User: I want to understand the surface that a nanobody covers on the GerMN domain-containing protein from Cyanobacteriota, and what makes a design better there. Here are the two chains, numbered straight along each sequence as shown.
Target: MSKIRTSIAAAFLGVIATTSLQLVPTAAIANPVSAAAPRAQRVKVFLPKYPEQNNNLSYVAPVWRQAQTPSVAQFAVSQVIAGPNAQEKRAGFTAPIQLRGASSCGKDFTLAIAANKATLRFCREVLSAGIGDDARILSSLTATLKQFPNVRSVAILDRNGDCLGDMSGENRCLRR
Starting nanobody: EVQLVESGGGLVQAGGSLRLSCVASGIIDDISIMAWYRQPPGNERDWVATIFFSRTEYADSVKGRFTVSRDNAKNTLYLQMNSLEPEDTATYYCWDSFEKIWGQGTLVTVSS

Predicted complex (target, then binder):
């Protein structure tokens, strides 16, 4: 039973036609990887997914998006807000974030990354019916931002500058 | 790397009480959503209770009997279980959403 694994590797040594190496043009070496393809800016966007959400309020899974801007982290957050496309919805993905009302900053959020910490502040009201909604919002944004090597911790603030879901006003998410 | 270790399970008579502990090897604090789940023998894992900052939520089957609490200074999550019923028999698991980790579980058996 242990002898089958060794006989396969030897079969490919006879396929190399050394005579064709004489015909390899120098131009094949001069063909660098073209950097023109925009898909080099692919990014993960983490969204809640069913049925796994039924057993874990914090369950998120990645979908892929193409960034059209150099601000890839900002783009990724905007895609969490945009939510799943039609194909992703059919696969069980849902939109974790619903925003309401006017912006206090001219856009949906601000994002700053400094000293390995991402601080996201919503500029509109974040709708939440309870801890389950908070779990989906925080898990989606945290997983999405932690994909970047310069992000080790994440703070998510509501439009008032308070930690999302914190009714005390102590803002302990900022102390990390 | 954070690890979660549950303890406090055991055999208890119906109507009795137990307190479960979940000790984290690293920092836990209020920004983590932490939860208790339970898996009855031969069944799927069911949600029991969740804590986020000072806010708590409970499954209907345990409301008024179970209390979840957290001591951040000790990196410990608690589940106080009162008025235990045979249907509460399960392996109880701690969950931390920040680290996305489960504990190993602690068995609770409630005899009639």
């Amino acid at each position: 039973m242990s002898k089958i694994r060794t006989s396969i590797a030897a079969a490919f040594l006879g396929v190399i036609a050394t005579t064709s190496l004489q015909l390899v043009p120098t131009a094949a070496i001069a063909n660098p990887v073209s950097a023109a393809a925009p898909r080099a800016q692919r990014v993960k966007v983490f969204l809640p997914k069913y049925p796994e959400q039924n057993n874990n309020l914090s369950y998120v899974a990645p979908v892929w998006r193409q960034a059209q801007t150099p601000s890839v982290a900002q783009f990724a957050v905007s895609q969490v807000i945009a939510g799943p496309n039609a194909q992703e919805k059919r696969a069980g993905f849902t939109a974790p974030i619903q925003l309401r009302g006017a912006s206090s900053c001219g856009k949906d959020f601000t994002l700053a990354i400094a000293a390995n910490k991402a601080t996201l502040r919503f500029c509109r009201e974040v709708l939440s019916a309870g801890i389950g909604d908070d779990a989906r919002i925080l898990s989606s944004l945290t997983a999405t931002l932690k994909q970047f090597p310069n992000v080790r911790s994440v703070a998510i603030l509501d439009r008032n500058g308070d930690c999302l879901g914190d009714m005390s006003g102590e803002n302990r998410c900022l102390r990390r | 790397e954070v690890q979660l270790v549950e303890s406090g399970g055991g055999l208890v008579q119906a109507g009795g009480s137990l307190r479960l502990s979940c000790v984290a090897s690293g920092i836990i604090d209020d920004i983590s959503i932490m939860a208790w789940y339970r898996q009855p023998p031969g069944n799927e894992r069911d949600w029991v209770a969740t804590i986020f900052f000072s806010r708590t939520e409970y499954a209907d089957s345990v409301k008024g009997r179970f209390t979840v609490s957290r001591d951040n200074a000790k990196n410990t999550l608690y589940l106080q279980m009162n008025s235990l019923e045979p249907e509460d028999t399960a392996t109880y698991y701690c969950w931390d959403s920040f680290e996305k980790i489960w504990g190993q579980g602690t068995l609770v058996t409630v005899s009639s």
What does the binder sit on?

Reply: It covers a patch with a greasy middle and charged edges. On the target, Ile131, Ala135 and Leu138 line one face of a helix, with Asp134 beside them and Lys146 further along. Around them lie a loop at Asn55 to Val60, a loop at Cys163 to Met167, and a basic end with Arg172 and Arg176. In the starting model, the binder's CDR1 places Asp29 and Asp30 by those arginines and Ile33 on the helix. CDR2 brings Phe52, Phe53 and Arg55 to the helix and the 163–167 loop, while CDR3 reaches the target with Trp95 and Phe98. Nothing here is measured in a laboratory: the structures are computed, and each effect is judged by how favorably a structure prediction model rates the interface.

User: Take CDR2 first. What happens with the mutation phenylalanine 53 to methionine?

Reply: In the parent, Phe53 packs against the target's Gly165 and Asp166. With methionine, the modelled interface deteriorates, so the parent stays. The model settles on no reliable placement for the variant, which leaves no new contacts to read. A plausible reason is the loss of the flat aromatic ring, which a flexible chain doesn't replace.

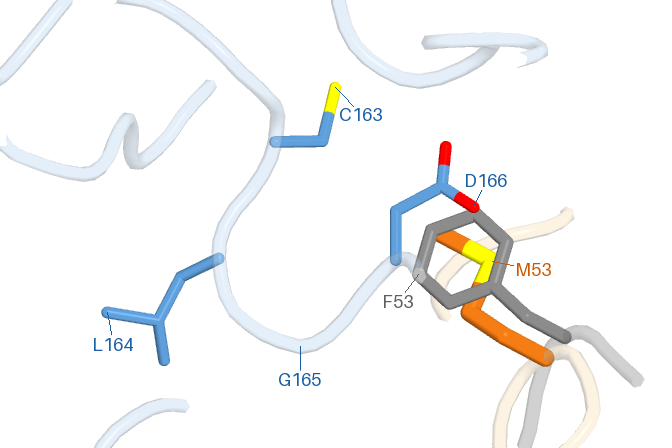
Phenylalanine 53 to methionine, with the old side chain in gray, the new one in orange and the target's Cys163, Leu164, Gly165 and Asp166 in blue. These views use one predicted model apiece and draw its polar contacts as dashes; the text follows the consensus of the predictions, so the two can differ.

User: And next door, phenylalanine 52 to leucine?

Reply: Phe52 lies over the target's Ile131, Asp134, Leu138 and Gly165. Here the predicted effect is positive, and the leucine variant becomes the parent. Leu52 keeps Ile131, Asp134 and Leu138 but gives up Gly165. Elsewhere, the binder's Tyr37 gains packing and a hydrogen bond with target Asn56, and Trp95 gains a hydrogen bond to Ser58. Some contacts vanish too, among them those of Ile31 and Phe98 with Arg176. Leucine is probably still greasy enough for the helix, while its smaller size may let the rest of the binder settle better.

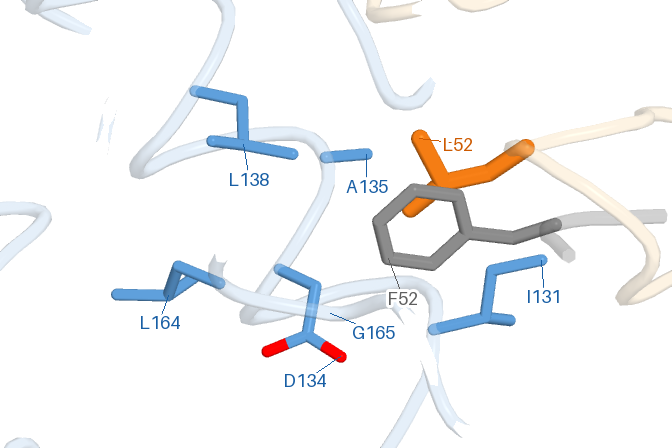
Phenylalanine 52 to leucine, near the target's Ile131, Asp134, Ala135, Leu138, Leu164 and Gly165.

User: Now CDR1. What does aspartate 29 to asparagine do?

Reply: In this parent, Asp29 only grazes the target's Ser153 and Val154. The predicted effect is neutral, and the parent is kept. Asn29 makes no lasting contact of its own, though the binder's Phe98 now reaches Leu138. The swap removes a charge but hardly changes size, and a residue so loosely engaged likely has little to lose.

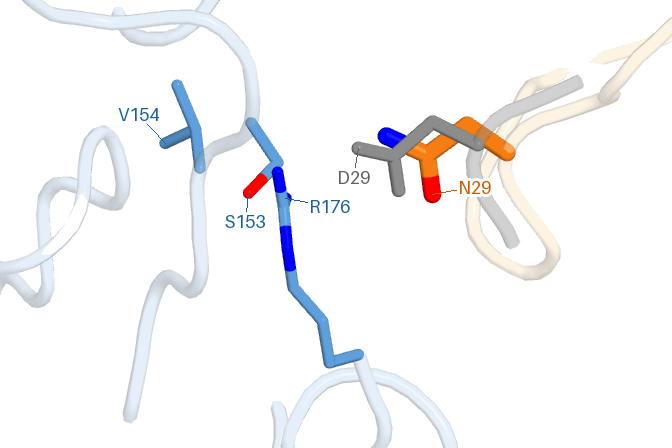
Aspartate 29 to asparagine, near the target's Ser153, Val154 and Arg176.

User: What about a double variant, with isoleucine 33 to valine in CDR1 and serine 54 to proline in CDR2?

Reply: Ile33 packs on the target's Ala135 and Leu138, while Ser54 just brushes Ser168. The modelled interface deteriorates sharply, and the parent stands. Neither new residue can be placed with confidence. Valine is shorter than isoleucine and may fill the greasy helix face less well, but proline also stiffens the loop, and this pair can't say which mutation matters more.

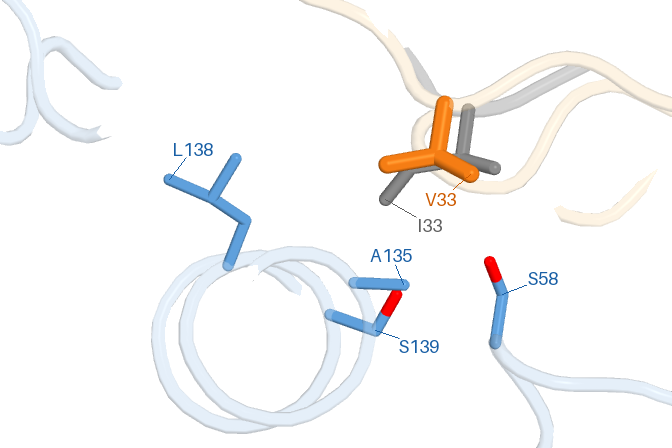
Isoleucine 33 to valine, near the target's Ser58, Ala135, Leu138 and Ser139.

User: Another pair: arginine 55 to phenylalanine in CDR2, with phenylalanine 98 to tyrosine in CDR3?

Reply: Arg55 is a busy residue. It packs on the target's Ile131 and Met167, forms a salt bridge with Asp134 and hydrogen-bonds to the backbone of Gly165. Phe98 packs on Thr142. Together the two mutations have a strongly negative predicted effect, so neither is carried forward. The variant's pose is too uncertain to show what replaces those contacts. Phenylalanine cannot pair with Asp134's charge, which is a likely part of the loss, but the share due to Tyr98 remains unknown.

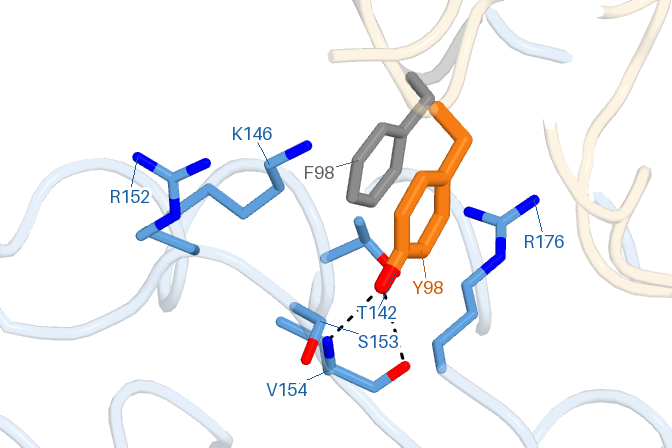
Phenylalanine 98 to tyrosine, near the target's Thr142, Lys146, Arg152, Ser153, Val154 and Arg176.

User: Back to position 53. How does phenylalanine 53 to leucine fare?

Reply: Phe53 still rests on the target's Gly165 and Asp166. Leucine brings a large deterioration in the modelled interface, and the parent keeps Phe53. No dependable contacts can be assigned to Leu53. Like methionine, leucine is greasy but not aromatic, so the ring itself seems to be what this loop rewards.

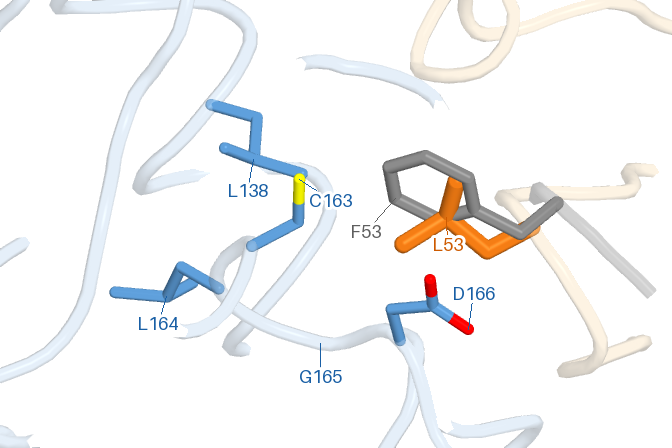
Phenylalanine 53 to leucine, near the target's Leu138, Cys163, Leu164, Gly165 and Asp166.

User: Suppose the ring stays: phenylalanine 53 to tyrosine, combined with serine 54 to phenylalanine?

Reply: The old pair is Phe53 on Gly165 and Asp166, and Ser54 lightly touching Ser168 of the target. The predicted effect of the double variant is negative, and the parent is unchanged. The model is unsure where either new side chain goes. Phe54 puts a bulky, greasy group where a small polar one sat, which may be the trouble, though the pair alone cannot settle it.

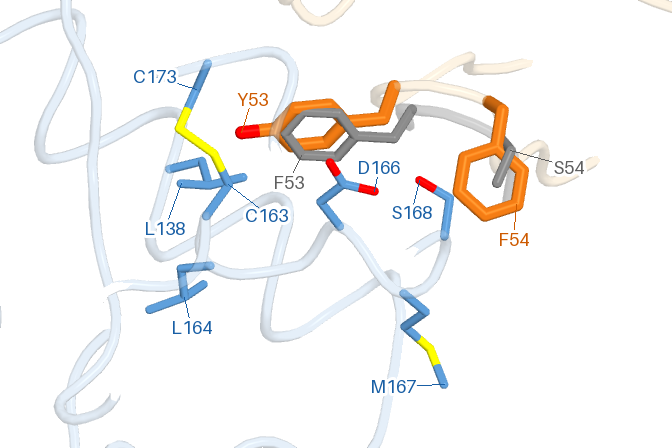
Phenylalanine 53 to tyrosine with serine 54 to phenylalanine, near the target's Leu138, Cys163, Leu164, Asp166, Met167, Ser168 and Cys173.

User: In CDR3, what does serine 97 to tyrosine do?

Reply: Ser97 makes only slight contact with the target's Ser58 and Ser139. Tyrosine makes the modelled interface much worse, so Ser97 remains. The prediction offers no trustworthy position for the new ring. Size is the simplest explanation: a large side chain probably has little room where a tiny one sits.

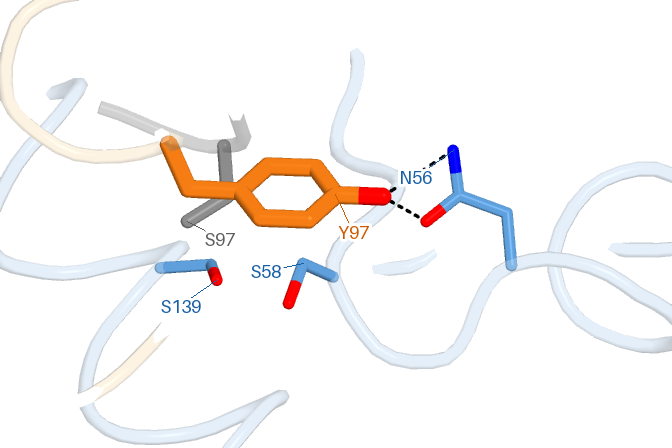
Serine 97 to tyrosine, near the target's Asn56, Ser58 and Ser139.

User: Next, aspartate 30 to glutamine in CDR1 together with leucine 52 to alanine in CDR2?

Reply: Asp30 lies at the edge of the target's Arg172, and Leu52 covers Ile131, Asp134 and Leu138. The outcome is a steep predicted loss, and the parent is retained. No confident set of new contacts emerges. Alanine leaves much less greasy surface against the helix, and glutamine drops a negative charge near an arginine. Either could hurt, and the pair doesn't separate them.

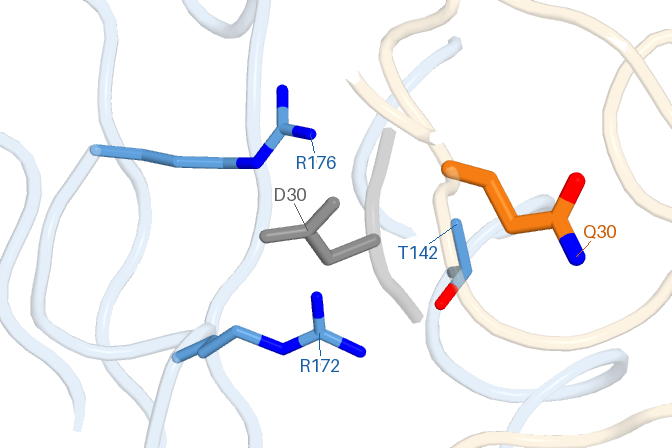
Aspartate 30 to glutamine, laid onto the parent's pose, near the target's Thr142, Arg172 and Arg176.

User: And aspartate 29 to proline with leucine 52 to glutamate?

Reply: Asp29 skims Ser153 and Val154, while Leu52 has the same helix contacts as before. The modelled interface again deteriorates severely, and neither mutation is kept. The computed pose is too doubtful to read. Glutamate would bring a negative charge to a greasy patch that also holds the target's Asp134, a poor match in principle, but proline 29 may contribute as well.

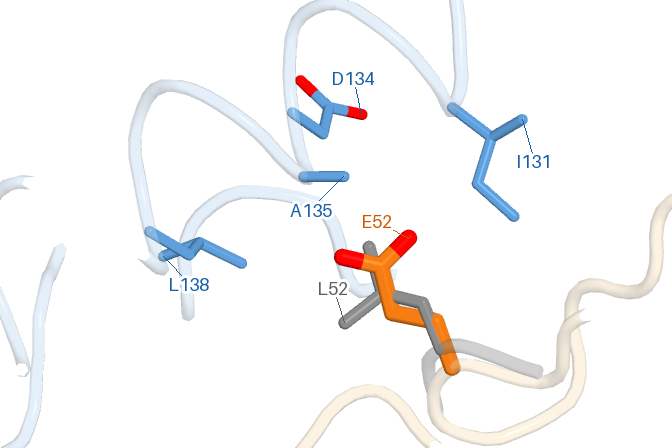
Leucine 52 to glutamate, laid onto the parent's pose, near the target's Ile131, Asp134, Ala135 and Leu138.

User: What if aspartate 30 alone becomes tyrosine?

Reply: Asp30 has only its light touch on the target's Arg172. Even so, the predicted effect is strongly negative, and the parent holds. Tyr30 has no well-defined place in the model. This part of the target is rich in arginine, so losing a negative charge there is a reasonable suspect, with the added bulk as another.

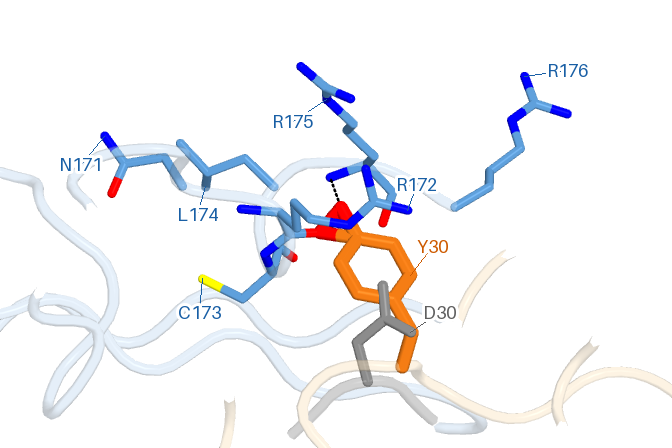
Aspartate 30 to tyrosine, near the target's Asn171, Arg172, Cys173, Leu174, Arg175 and Arg176.

User: Now phenylalanine 53 to tyrosine by itself, with serine 54 left alone?

Reply: Phe53 packs on Gly165 and Asp166. As a single mutation, tyrosine improves the modelled interface, and this variant is the new parent. Tyr53 keeps both contacts and adds the target's Cys163. It retains the ring and adds a polar hydroxyl, which plausibly suits a loop that mixes backbone and charge. The comparison also clarifies the earlier pair: on the same background, adding Phe54 to Tyr53 turns a predicted gain into a loss.

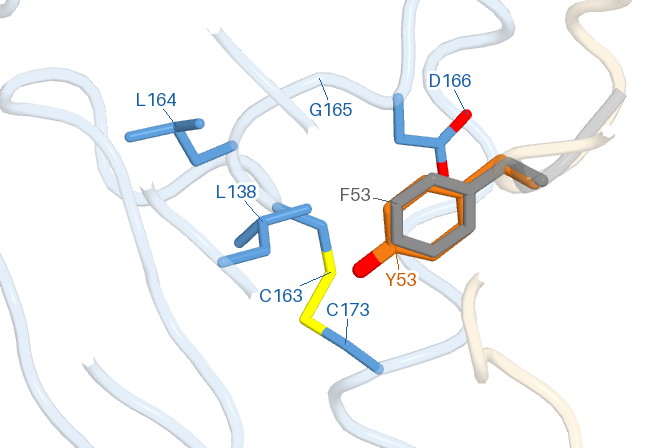
Phenylalanine 53 to tyrosine, near the target's Leu138, Cys163, Leu164, Gly165, Asp166 and Cys173.

User: From that parent, what does tyrosine 53 to methionine do?

Reply: Tyr53 packs on the target's Cys163, Gly165 and Asp166. Methionine sets the modelled interface back by a wide margin, so Tyr53 stays. Its contacts can't be assigned with any certainty. The loss of the aromatic ring again fits the result.

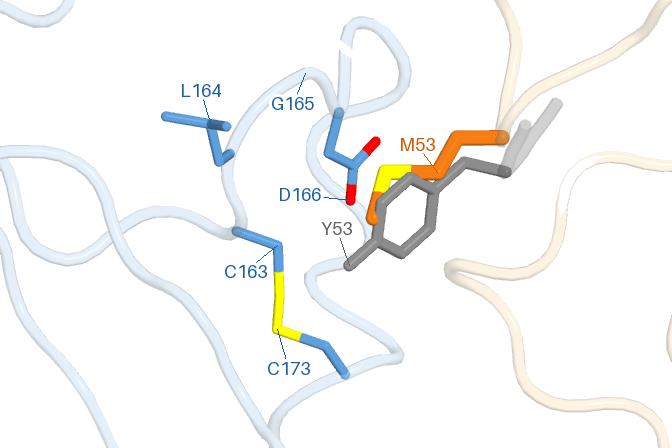
Tyrosine 53 to methionine, near the target's Cys163, Leu164, Gly165, Asp166 and Cys173.

User: Serine 97 again, this time to glutamate?

Reply: Ser97 still touches Ser58 and Ser139 only faintly. The predicted effect is negative, and the parent is kept. Yet Glu97 is well placed in the model: it hydrogen-bonds to the target's Ser58 and packs on both serines. Meanwhile Trp95 loses its own hydrogen bond to Ser58, and Tyr37 no longer packs on Asn55. The longer side chain may disturb its neighbors, but other contacts appear elsewhere, so the contact changes don't fully explain the drop.

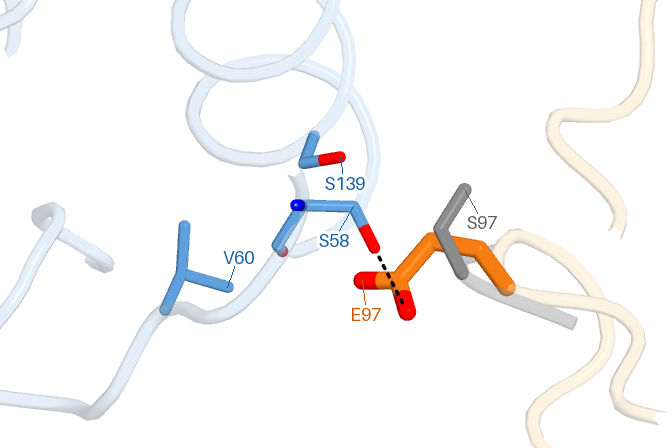
Serine 97 to glutamate, near the target's Ser58, Val60 and Ser139.

User: Then a pair across two loops: serine 54 to aspartate in CDR2 and lysine 100 to glutamine in CDR3?

Reply: Ser54 barely meets the target's Ser168, and Lys100 has only loose contact with Phe46, Val60 and Ala143. Together, the mutations produce a large predicted improvement, and both go into the new parent. Asp54 forms a salt bridge with Arg172. Gln100 packs on Val60 and hydrogen-bonds to the backbone of Ser58 and Val60. Ile31 of the binder also picks up Leu138 and Thr142, though it loses Cys173. An acid facing an arginine is an easy match to understand, but the credit can't be divided between the two mutations.

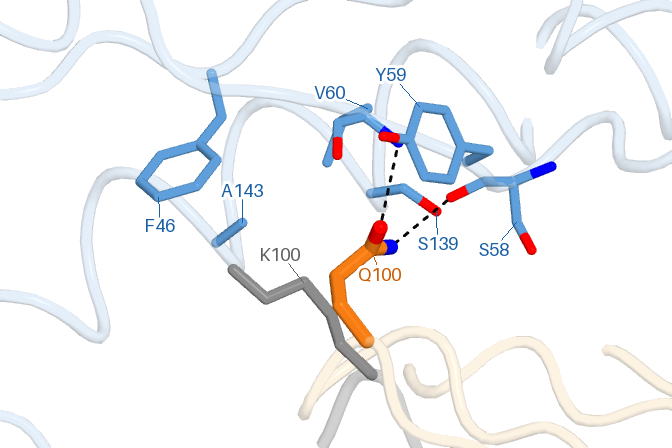
Lysine 100 to glutamine, near the target's Phe46, Ser58, Tyr59, Val60, Ser139 and Ala143.

User: With that parent, how does isoleucine 33 to phenylalanine behave?

Reply: Ile33 now packs on the target's Ser58, Ala135 and Leu138. Phenylalanine worsens the modelled interface, and Ile33 is retained. Phe33 touches the same three residues, but the binder's Ile31 loses Leu138, Thr142 and Val154. The larger ring may fit its own spot at its neighbor's expense.

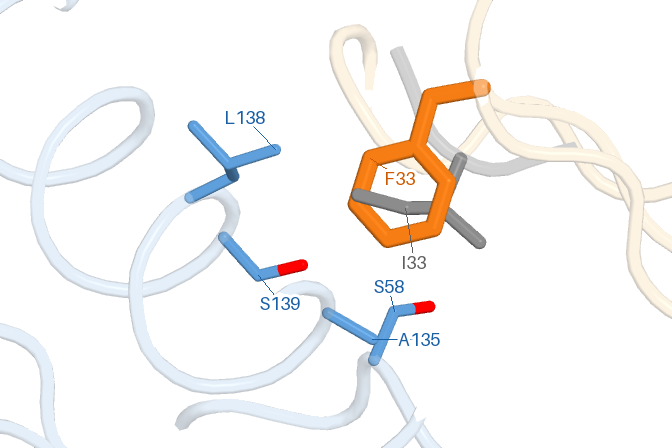
Isoleucine 33 to phenylalanine, near the target's Ser58, Ala135, Leu138 and Ser139.

User: And isoleucine 33 to asparagine along with aspartate 54 to glutamine?

Reply: Ile33 has those same three contacts, and Asp54 holds its salt bridge with the target's Arg172. The double variant suffers a large predicted loss, so the parent remains. Asn33 only skims Ala135, Leu138 and Ser139, while Gln54 packs on Ser168 without the salt bridge. Asp30 also lets go of Arg172. A polar group on a greasy patch and a lost charge pair both fit the decline, but their shares are unknown.

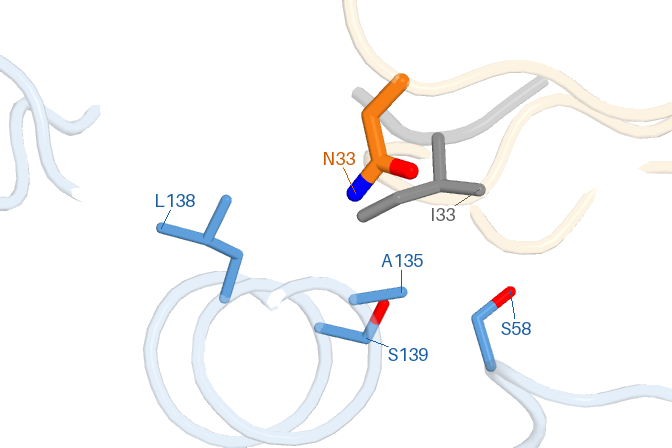
Isoleucine 33 to asparagine, near the target's Ser58, Ala135, Leu138 and Ser139.

User: So which design comes out on top, and how does it differ from the start?

Reply: It is the parent just used, with leucine 52, tyrosine 53, aspartate 54 and glutamine 100. Its modelled interface is far better than the starting one, and its pose is predicted with confidence. Whether it binds in reality is unknown.
Final nanobody: EVQLVESGGGLVQAGGSLRLSCVASGIIDDISIMAWYRQPPGNERDWVATILYDRTEYADSVKGRFTVSRDNAKNTLYLQMNSLEPEDTATYYCWDSFEQIWGQGTLVTVSS

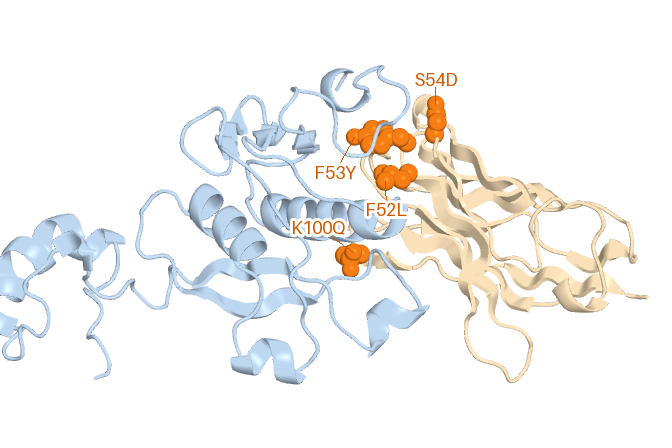
The whole final complex, with the target in pale blue, the binder in pale orange and the side chains that differ from the start as orange spheres.

User: What, then, does this target want from a binder?

Reply: The predictions favor a greasy center with charges matched around it. Against the target's helix, position 33 favors isoleucine: phenylalanine alone is worse, and valine and asparagine fail in pairs. Position 52 favors leucine over phenylalanine, while alanine and glutamate do badly, though each was tried with a second mutation.

Position 53, over the 163–167 loop, needs an aromatic ring, with tyrosine ahead of phenylalanine and both methionine and leucine disfavored. At the arginine-rich end, keep aspartate 30, since tyrosine there is strongly disfavored. Aspartate 54 suits Arg172, but its benefit is seen only alongside glutamine 100, which meets the backbone of Ser58 and Val60. Avoid phenylalanine at 54. Aspartate 29 is more forgiving, at least toward asparagine.

Arginine 55 is worth keeping for its salt bridge with Asp134, although its only replacement came with a change at phenylalanine 98. Serine 97 should stay small, because both tyrosine and glutamate do worse, even when glutamate gains a hydrogen bond. That last case carries a general lesson: one new contact doesn't guarantee a better predicted interface if the residues around it lose theirs.